Designing a nanobody against a Clostridium Se/S carrier-like protein

The target is a putative Se/S carrier protein-like domain-containing protein from Clostridium, possibly just one domain of it: MKKSSGEYLMVFPCYSKAMLIYNKLMEKGCKVNFISTPCEITLGCSYSIRFNEENFEIVKSELKINNIKAKSVYKIVLQDNKEAYQLIKG

The starting nanobody, numbered sequentially along its chain, is: QVQLQESGGGLVQPGGSLRLSCAASGLISRINITGWFRQAPGKEREFVAMILSTGGRTDYADSVKGRFTISRDNGKNTVYLQMDSLKPEDTAVYYCAAAELITSRYRDASAYDSWGQGTQVTVSS

Computed backbone of the complex, before any changes:
Amino acid sequence: MKKSSGEYLMVFPCYSKAMLIYNKLMEKGCKVNFISTPCEITLGCSYSIRFNEENFEIVKSELKINNIKAKSVYKIVLQDNKEAYQLIKG
Amino acid sequence: QVQLQESGGGLVQPGGSLRLSCAASGLISRINITGWFRQAPGKEREFVAMILSTGGRTDYADSVKGRFTISRDNGKNTVYLQMDSLKPEDTAVYYCAAAELITSRYRDASAYDSWGQGTQVTVSS
């Protein structure tokens, strides 16, 4: 059952780091979403960037350039027409 | 490919405490969420608590909030359920469960891939 949605979720510990990366990606014309982290994976205020796998290397590059580390990285998969999260980096 | 073994159940008086352990082995890198469920005789298995392997999220059933605490052991593949202020209605077989995928329906038993054999907790009145 390798049903990838083709999307990833990168979780950040604070607003300013998430917003910095988001703005850099938007400047490059990347189609990414800045969202609140899904409730099933965080209890407090947490911010994430959701993006298609085609942008994964660009997102990684922006993190490296800006010396920012994601708190965790999830692959978004579909299971029975529902989104689920598979931890890749925690 | 993940094996789970519960321990720590037993007989305890109302108001007492027990600590359950869930030891994981096998493909433990695939465990991203661990949950505790319980099943009393003649009742459906119900959600008790969950914890993510990252430690960033826990949740509890309303019936146990403030009395039960789920935690993980640093450096070991063990999840604990500390049960304080135990009541006769906490009497049940307690099951540990684990899954690779984290879903919004983690309170449903169907969200979990692997299950332990259960440990009996009896709170005598």
């Amino acid at each position: 059952m390798k049903k990838s949605s083709g999307e990833y979720l990168m979780v950040f510990p604070c607003y300013s780091k998430a917003m910095l990366i988001y703005n850099k990606l938007m400047e490059k014309g990347c189609k990414v979403n800045f969202i609140s982290t899904p409730c099933e994976i965080t209890l407090g205020c947490s911010y994430s960037i959701r993006f298609n796998e085609e942008n994964f290397e660009i997102v990684k590059s922006e993190l490296k350039i800006n010396n920012i580390k994601a708190k965790s990285v999830y692959k978004i998969v579909l299971q029975d027409n529902k989104e689920a999260y598979q931890l890749i980096k925690g | 490919q993940v094996q789970l073994q519960e321990s720590g159940g037993g007989l305890v008086q109302p108001g007492g405490s027990l600590r359950l352990s869930c030891a994981a082995s096998g493909l433990i890198s695939r465990i991203n969420i661990t949950g505790w469920f319980r099943q009393a005789p003649g009742k459906e298995r119900e959600f008790v608590a969950m914890i993510l392997s990252t430690g960033g999220r826990t949740d509890y059933a309303d019936s146990v909030k403030g009395r039960f605490t789920i935690s993980r052991d640093n450096g070991k593949n063990t999840v604990y359920l500390q049960m304080d202020s135990l009541k006769p209605e906490d009497t049940a077989v307690y099951y540990c469960a684990a899954a690779e995928l984290i879903t919004s329906r983690y309170r449903d038993a169907s969200a979990y891939d692997s299950w332990g054999q259960g440990t009996q907790v009896t709170v005598s009145s």

Every structure here is computed, and every verdict on binding is a prediction drawn from those structures rather than a measurement.

In the nanobody's CDR3, L101 rests against target V77, Q79, A84 and Q86, while R105 lies beside the like-charged target K82. Do L101F and R105F together strengthen or weaken the complex? They are predicted to do neither, and the starting design remains the current lead. F101 meets target K2, V77 and Q86, and F105 meets Q79 and K82, so the candidate may simply trade one set of contacts for another.

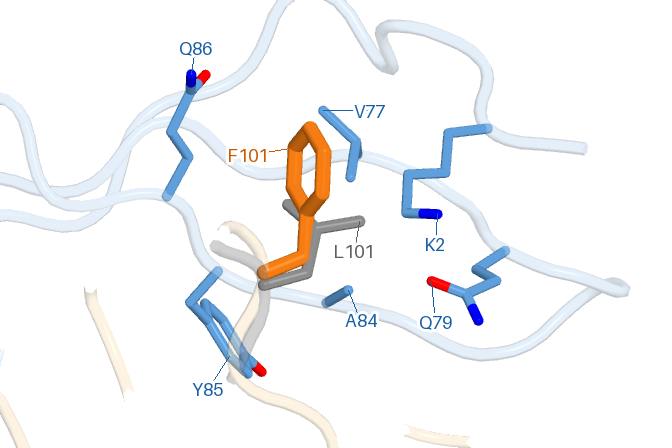
L101F near target K2, V77, Q79, A84 and Q86, with the old side chain in gray, the new one in orange and target residues in blue. Here and below, any dashes link polar atoms that lie close in one sampled model; some don't hold up in repeat predictions, and the text doesn't count them.

Consider E100Y, which replaces a CDR3 glutamate that hydrogen-bonds to target Q86. Does it raise, lower or preserve binding? It lowers predicted binding. The candidate cannot be placed reliably on the target, so any explanation is tentative, but the large ring may be hard to accommodate.

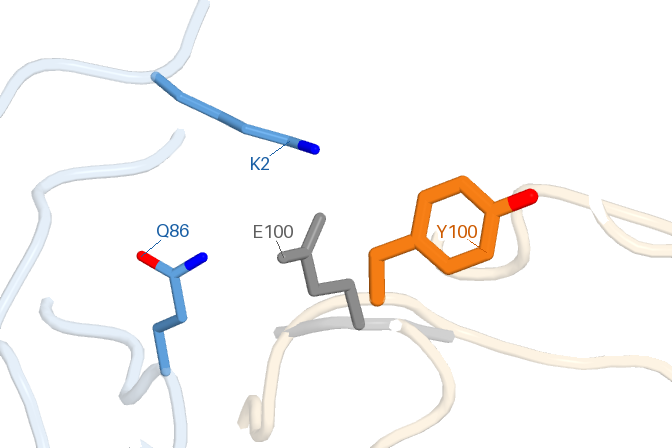
E100Y with target K2 and Q86.

G56 in CDR2 only grazes target I41, T42 and L43. Does G56S impair binding? No, predicted binding improves, and this candidate becomes the current lead. The serine hydrogen-bonds to the backbone of target I41, suggesting that a small polar side chain can anchor CDR2 to this loop.

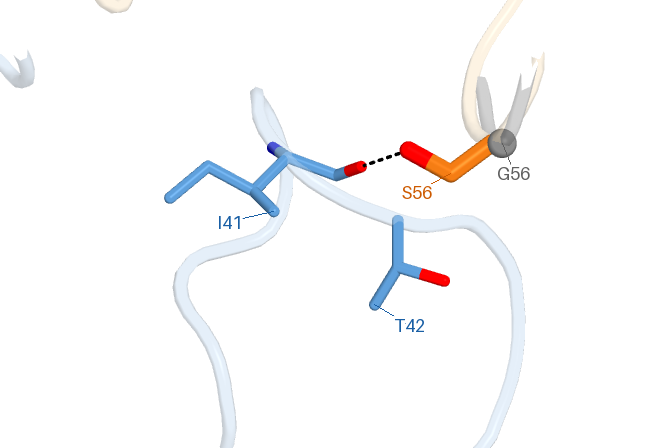
G56S with target I41 and T42.

Nearby, the nanobody's T58 brushes target L43. Does T58N make a better binder? No, it is predicted to be no different, and T58 stays. The asparagine is just as peripheral, and a new backbone hydrogen bond between binder S56 and target L43 brings no apparent benefit.

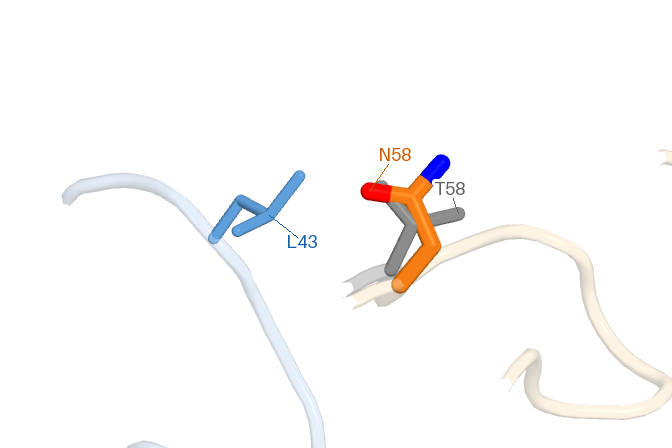
T58N with target L43.

S104 in CDR3 makes only light contact with target E40. Is the S104P variant going to bind worse? Yes, according to the prediction. Proline sits more closely against E40, and binder E100 gains a salt bridge to target K2, so the contacts do not explain the loss. Proline's rigid backbone may suit this loop poorly.

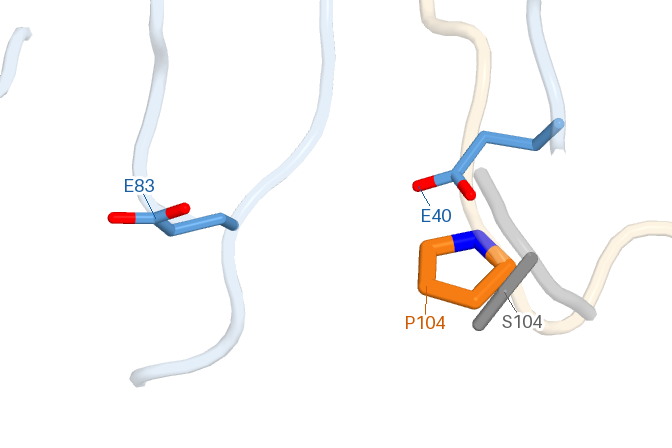
S104P with target E40 and E83.

Does E100L, which swaps the nanobody's hydrogen-bond partner for target Q86 for a hydrophobic side chain, strengthen or weaken the complex? It weakens the modelled complex. Leucine finds no stable contact, and although binder N32 and I102 gain interactions, R57 and Y106 lose their packing against target E40. Like tyrosine, it may be too bulky and greasy for this spot.

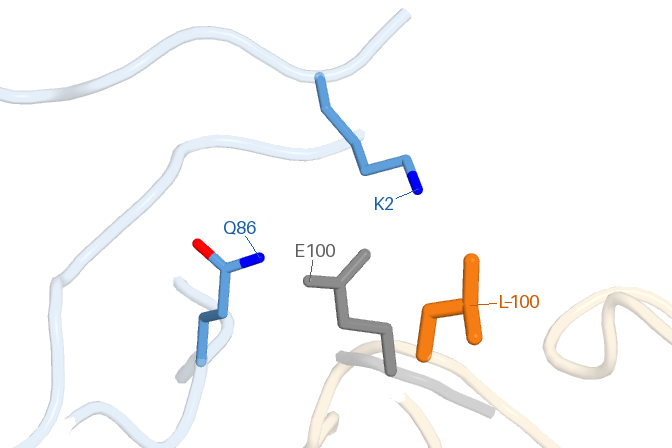
E100L with target K2 and Q86.

Consider R30Q with T103W. R30 in CDR1 has no lasting contact with the target, while T103 in CDR3 leans on target A84. Does the pair raise, lower or preserve binding? It lowers it in the prediction. Q30 stays out of contact, W103 spreads across target Q79, K82, E83 and A84, and binder E100 forms a salt bridge with target K2. These added contacts leave the decline unexplained, and neither substitution can be singled out.

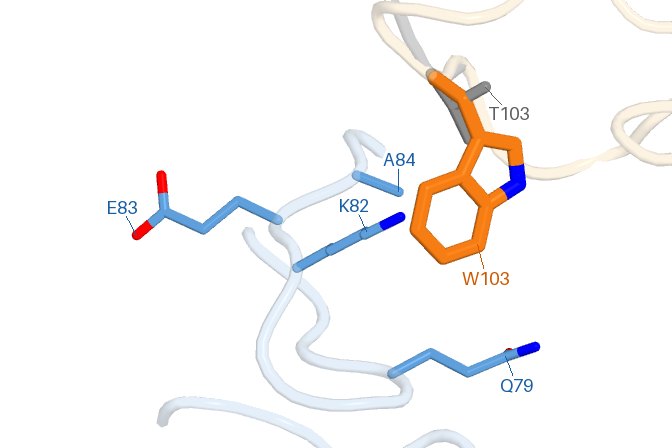
T103W with target Q79, K82, E83 and A84.

S53 in CDR2 just reaches target L87. Does S53A impair binding? Yes, binding is predicted to suffer. Alanine has no consistent target contact, but so little is lost that the cause is unclear. The serine hydroxyl might help hold CDR2 in shape.

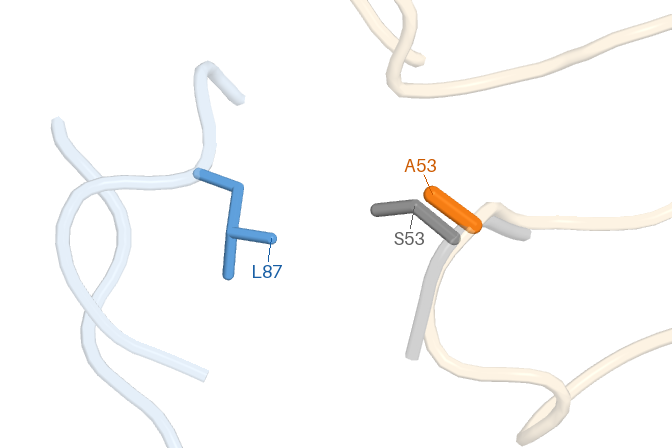
S53A with target L87.

In CDR1, N32 lies against target L87, and T34 makes no regular contact. Do N32S and T34M make a better binder? Yes, the model favors them, and both enter the current lead. S32 hydrogen-bonds to the backbone of target L87, M34 stays off the interface, and binder R57 loses its packing against target E40. The hydrogen bond is a plausible contributor, though methionine could act indirectly and neither change is tested alone.

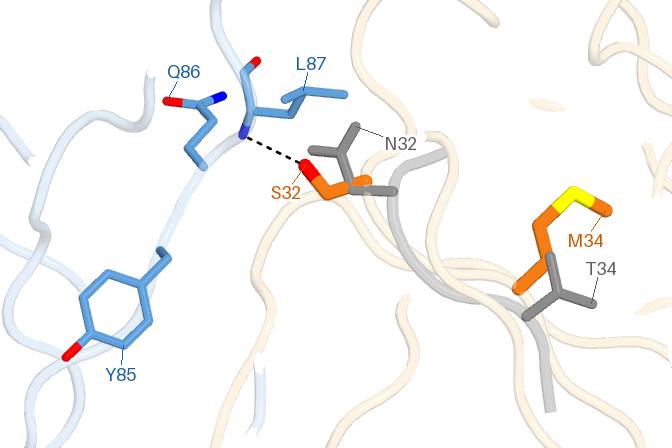
N32S and T34M with target Y85, Q86 and L87.

In the current lead, I102 of CDR3 nestles against target E40 and Y74 and makes a backbone-to-backbone hydrogen bond with Y85. Is the I102W variant going to bind worse? Yes, far worse by prediction. No trustworthy bound arrangement emerges, so the details are uncertain, but tryptophan is probably too large for the space between the target's loop and strands.

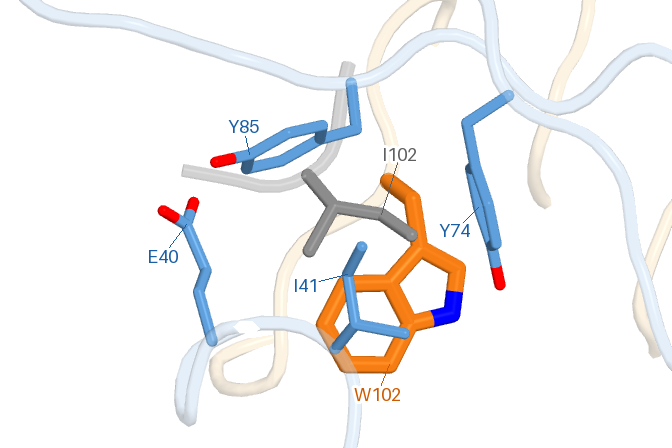
I102W with target E40, I41, Y74 and Y85.

L52 in CDR2 presses against target I41. Does L52T strengthen or weaken the complex? It strengthens the predicted complex and is carried forward. Threonine only skims target E40 and I41, but binder R57 regains its packing against E40. The smaller side chain may let the target loop settle more comfortably against the arginine.

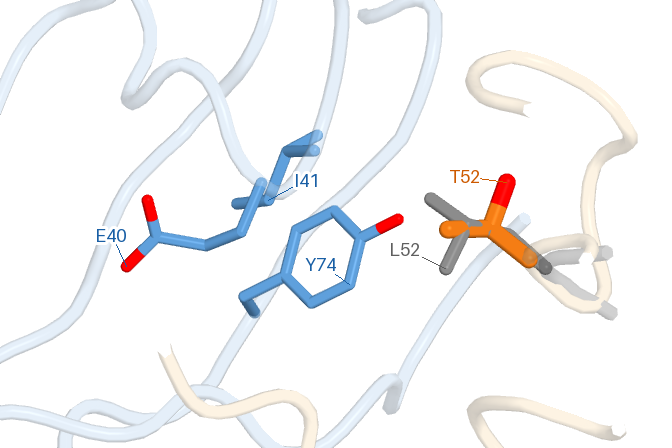
L52T with target E40, I41 and Y74.

Consider M50K, at a CDR2 position that lightly touches target E40. Does it raise, lower or preserve binding? It sharply lowers predicted binding, even though lysine hydrogen-bonds to the backbone of E40. No salt bridge appears, and one possibility is that tucking a charge into the interface costs more than that bond repays.

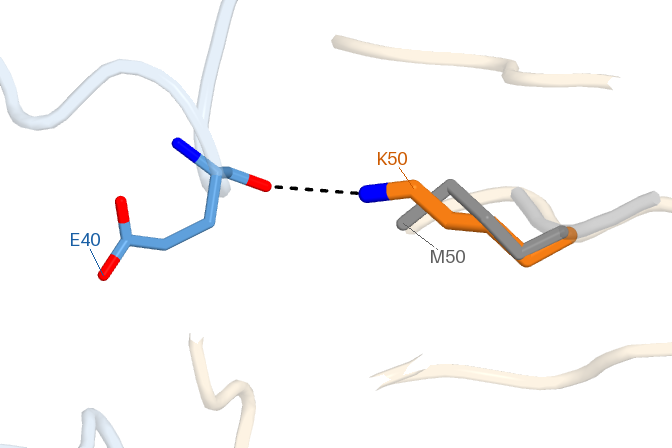
M50K with target E40.

The nanobody's E100 still hydrogen-bonds to target Q86. Does E100A impair binding? No, predicted binding is left about intact, and the current lead keeps E100. Alanine makes only glancing contact with target Y85, Q86 and L87. The hydrogen bond thus looks dispensable here, and the earlier losses with tyrosine and leucine more likely reflect their bulk.

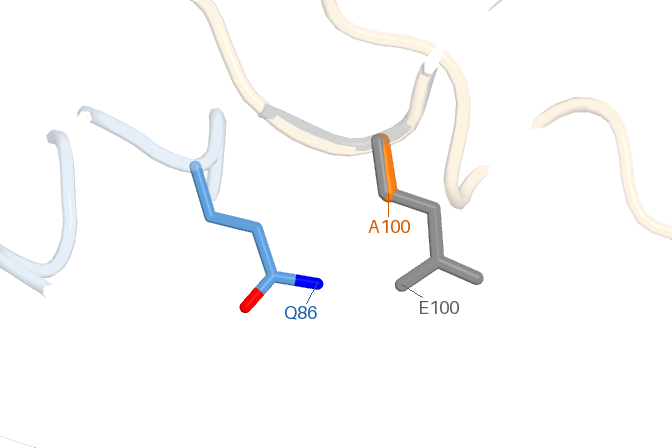
E100A with target Q86.

The nanobody's S56 now hydrogen-bonds with target I41 and T42. Does S56R make a better binder? No, a worse one in the model. R56 makes a backbone hydrogen bond with target L43, but its side chain lies against the positively charged K71, and binder I102 loses contact with target Y74. Charge repulsion and the loss of serine's bonds probably both matter.

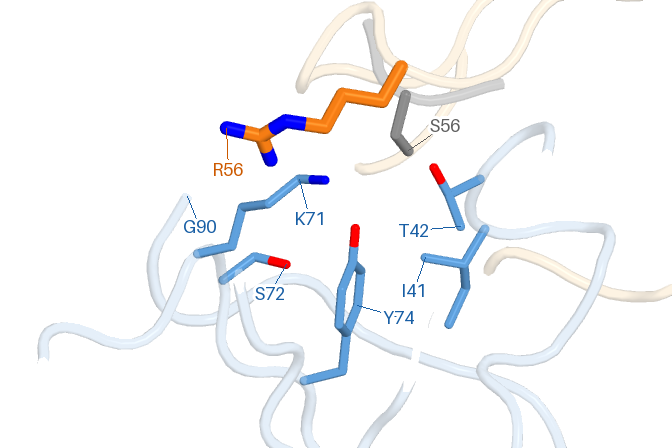
S56R with target I41, T42, K71 and Y74.

R57 in CDR2 hydrogen-bonds to the backbone of target C39 and stretches along E40 through L43, while S104 in CDR3 grazes E40. Is a variant with R57S and S104Y going to bind worse? Yes, it is expected to bind far worse. S57 keeps contact only with target T42, Y104 meets target K82, and binder S56 gains a backbone bond to L43. Losing arginine's reach is a likely cause, although the tyrosine may share the blame.

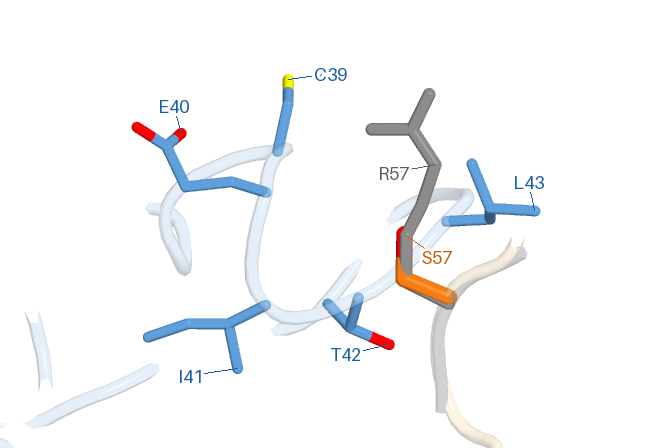
R57S with target C39, E40, I41, T42 and L43.

Binder S32 hydrogen-bonds to the backbone of target L87, and binder L101 covers target K2, V77, A84 and Q86. Do S32E and L101F strengthen or weaken the complex? They greatly weaken it in the prediction. E32 keeps a bond to the L87 backbone and lies against Q86 and L87, F101 gives up A84, and binder T54 loses L87, though other contacts form elsewhere. L101F was tolerated alongside R105F in the starting design, which hints that the larger, charged E32 is the problem, but does not establish it.

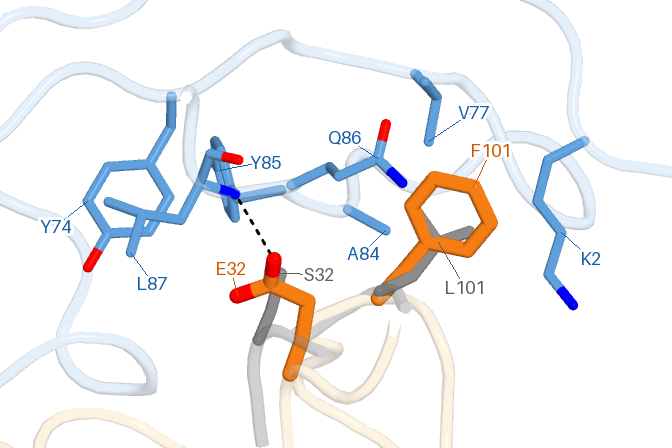
L101F and S32E with target K2, V77, A84, Q86 and L87.

Consider R57L, replacing the CDR2 arginine that bonds to the backbone of target C39 and runs along E40 through L43. Does it raise, lower or preserve binding? Predicted binding falls steeply. Leucine still touches that whole E40 to L43 stretch but cannot make the hydrogen bond. Packing alone seems insufficient, and arginine's charged, hydrogen-bonding tip is probably what matters.

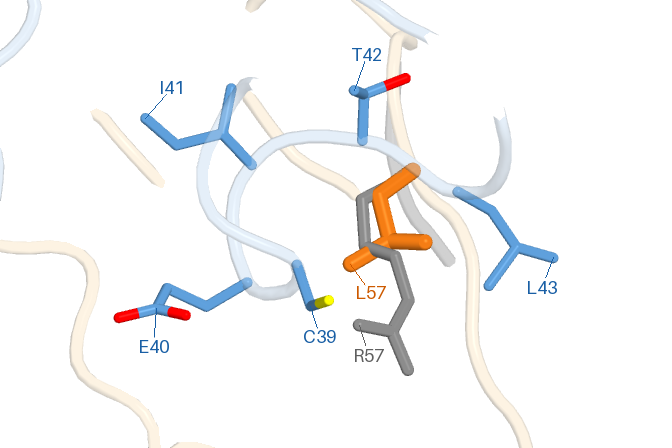
R57L with target C39, E40, I41, T42 and L43.

The best design overall carries N32S, T34M, L52T and G56S. It has a confidently modelled interface and is predicted to bind far better than the starting nanobody.

Its sequence is: QVQLQESGGGLVQPGGSLRLSCAASGLISRISIMGWFRQAPGKEREFVAMITSTGSRTDYADSVKGRFTISRDNGKNTVYLQMDSLKPEDTAVYYCAAAELITSRYRDASAYDSWGQGTQVTVSS

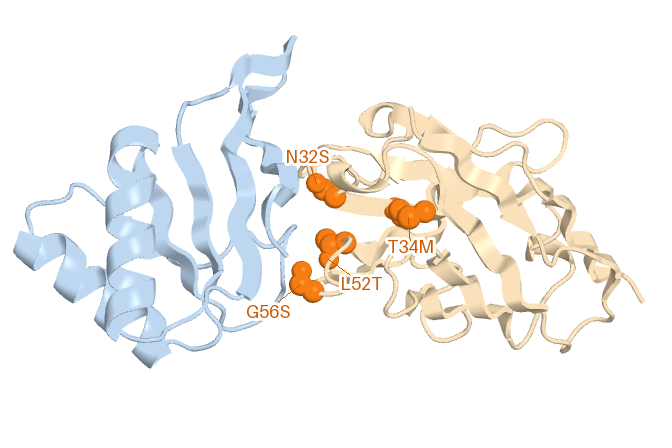
The final complex, with the target in pale blue, the nanobody in pale orange and the side chains that differ from the start as orange spheres.

The predictions favor a binder that hydrogen-bonds to the target's exposed backbone in two regions. At the target's C39 to L43 loop, that means arginine at binder position 57 and a small polar serine at 56, with threonine preferred over leucine at 52 and serine retained at 53. Along the target's A84 to L87 strand, it means a moderately sized hydrophobic residue, isoleucine, at binder position 102, bonding backbone to backbone with Y85 while touching E40 and Y74. Serine at 32, favored together with methionine at 34, bonds to the L87 backbone.

Around these anchors, binder L101 supplies hydrophobic cover for target V77 and A84, binder T54 rests on target L87, and binder Y106 on target E40. Binder R105 forms a salt bridge with target D80 in the final model, though its importance is not isolated. Position 100 accepts either glutamate or alanine.

The predictions disfavor bulky hydrophobic residues at binder position 100, tryptophan at 102, proline at 104, lysine at 50, arginine at 56 beside target K71, and giving up the arginine at 57. On this target, compact side chains that reach the backbone appear to count for more than extra contact area.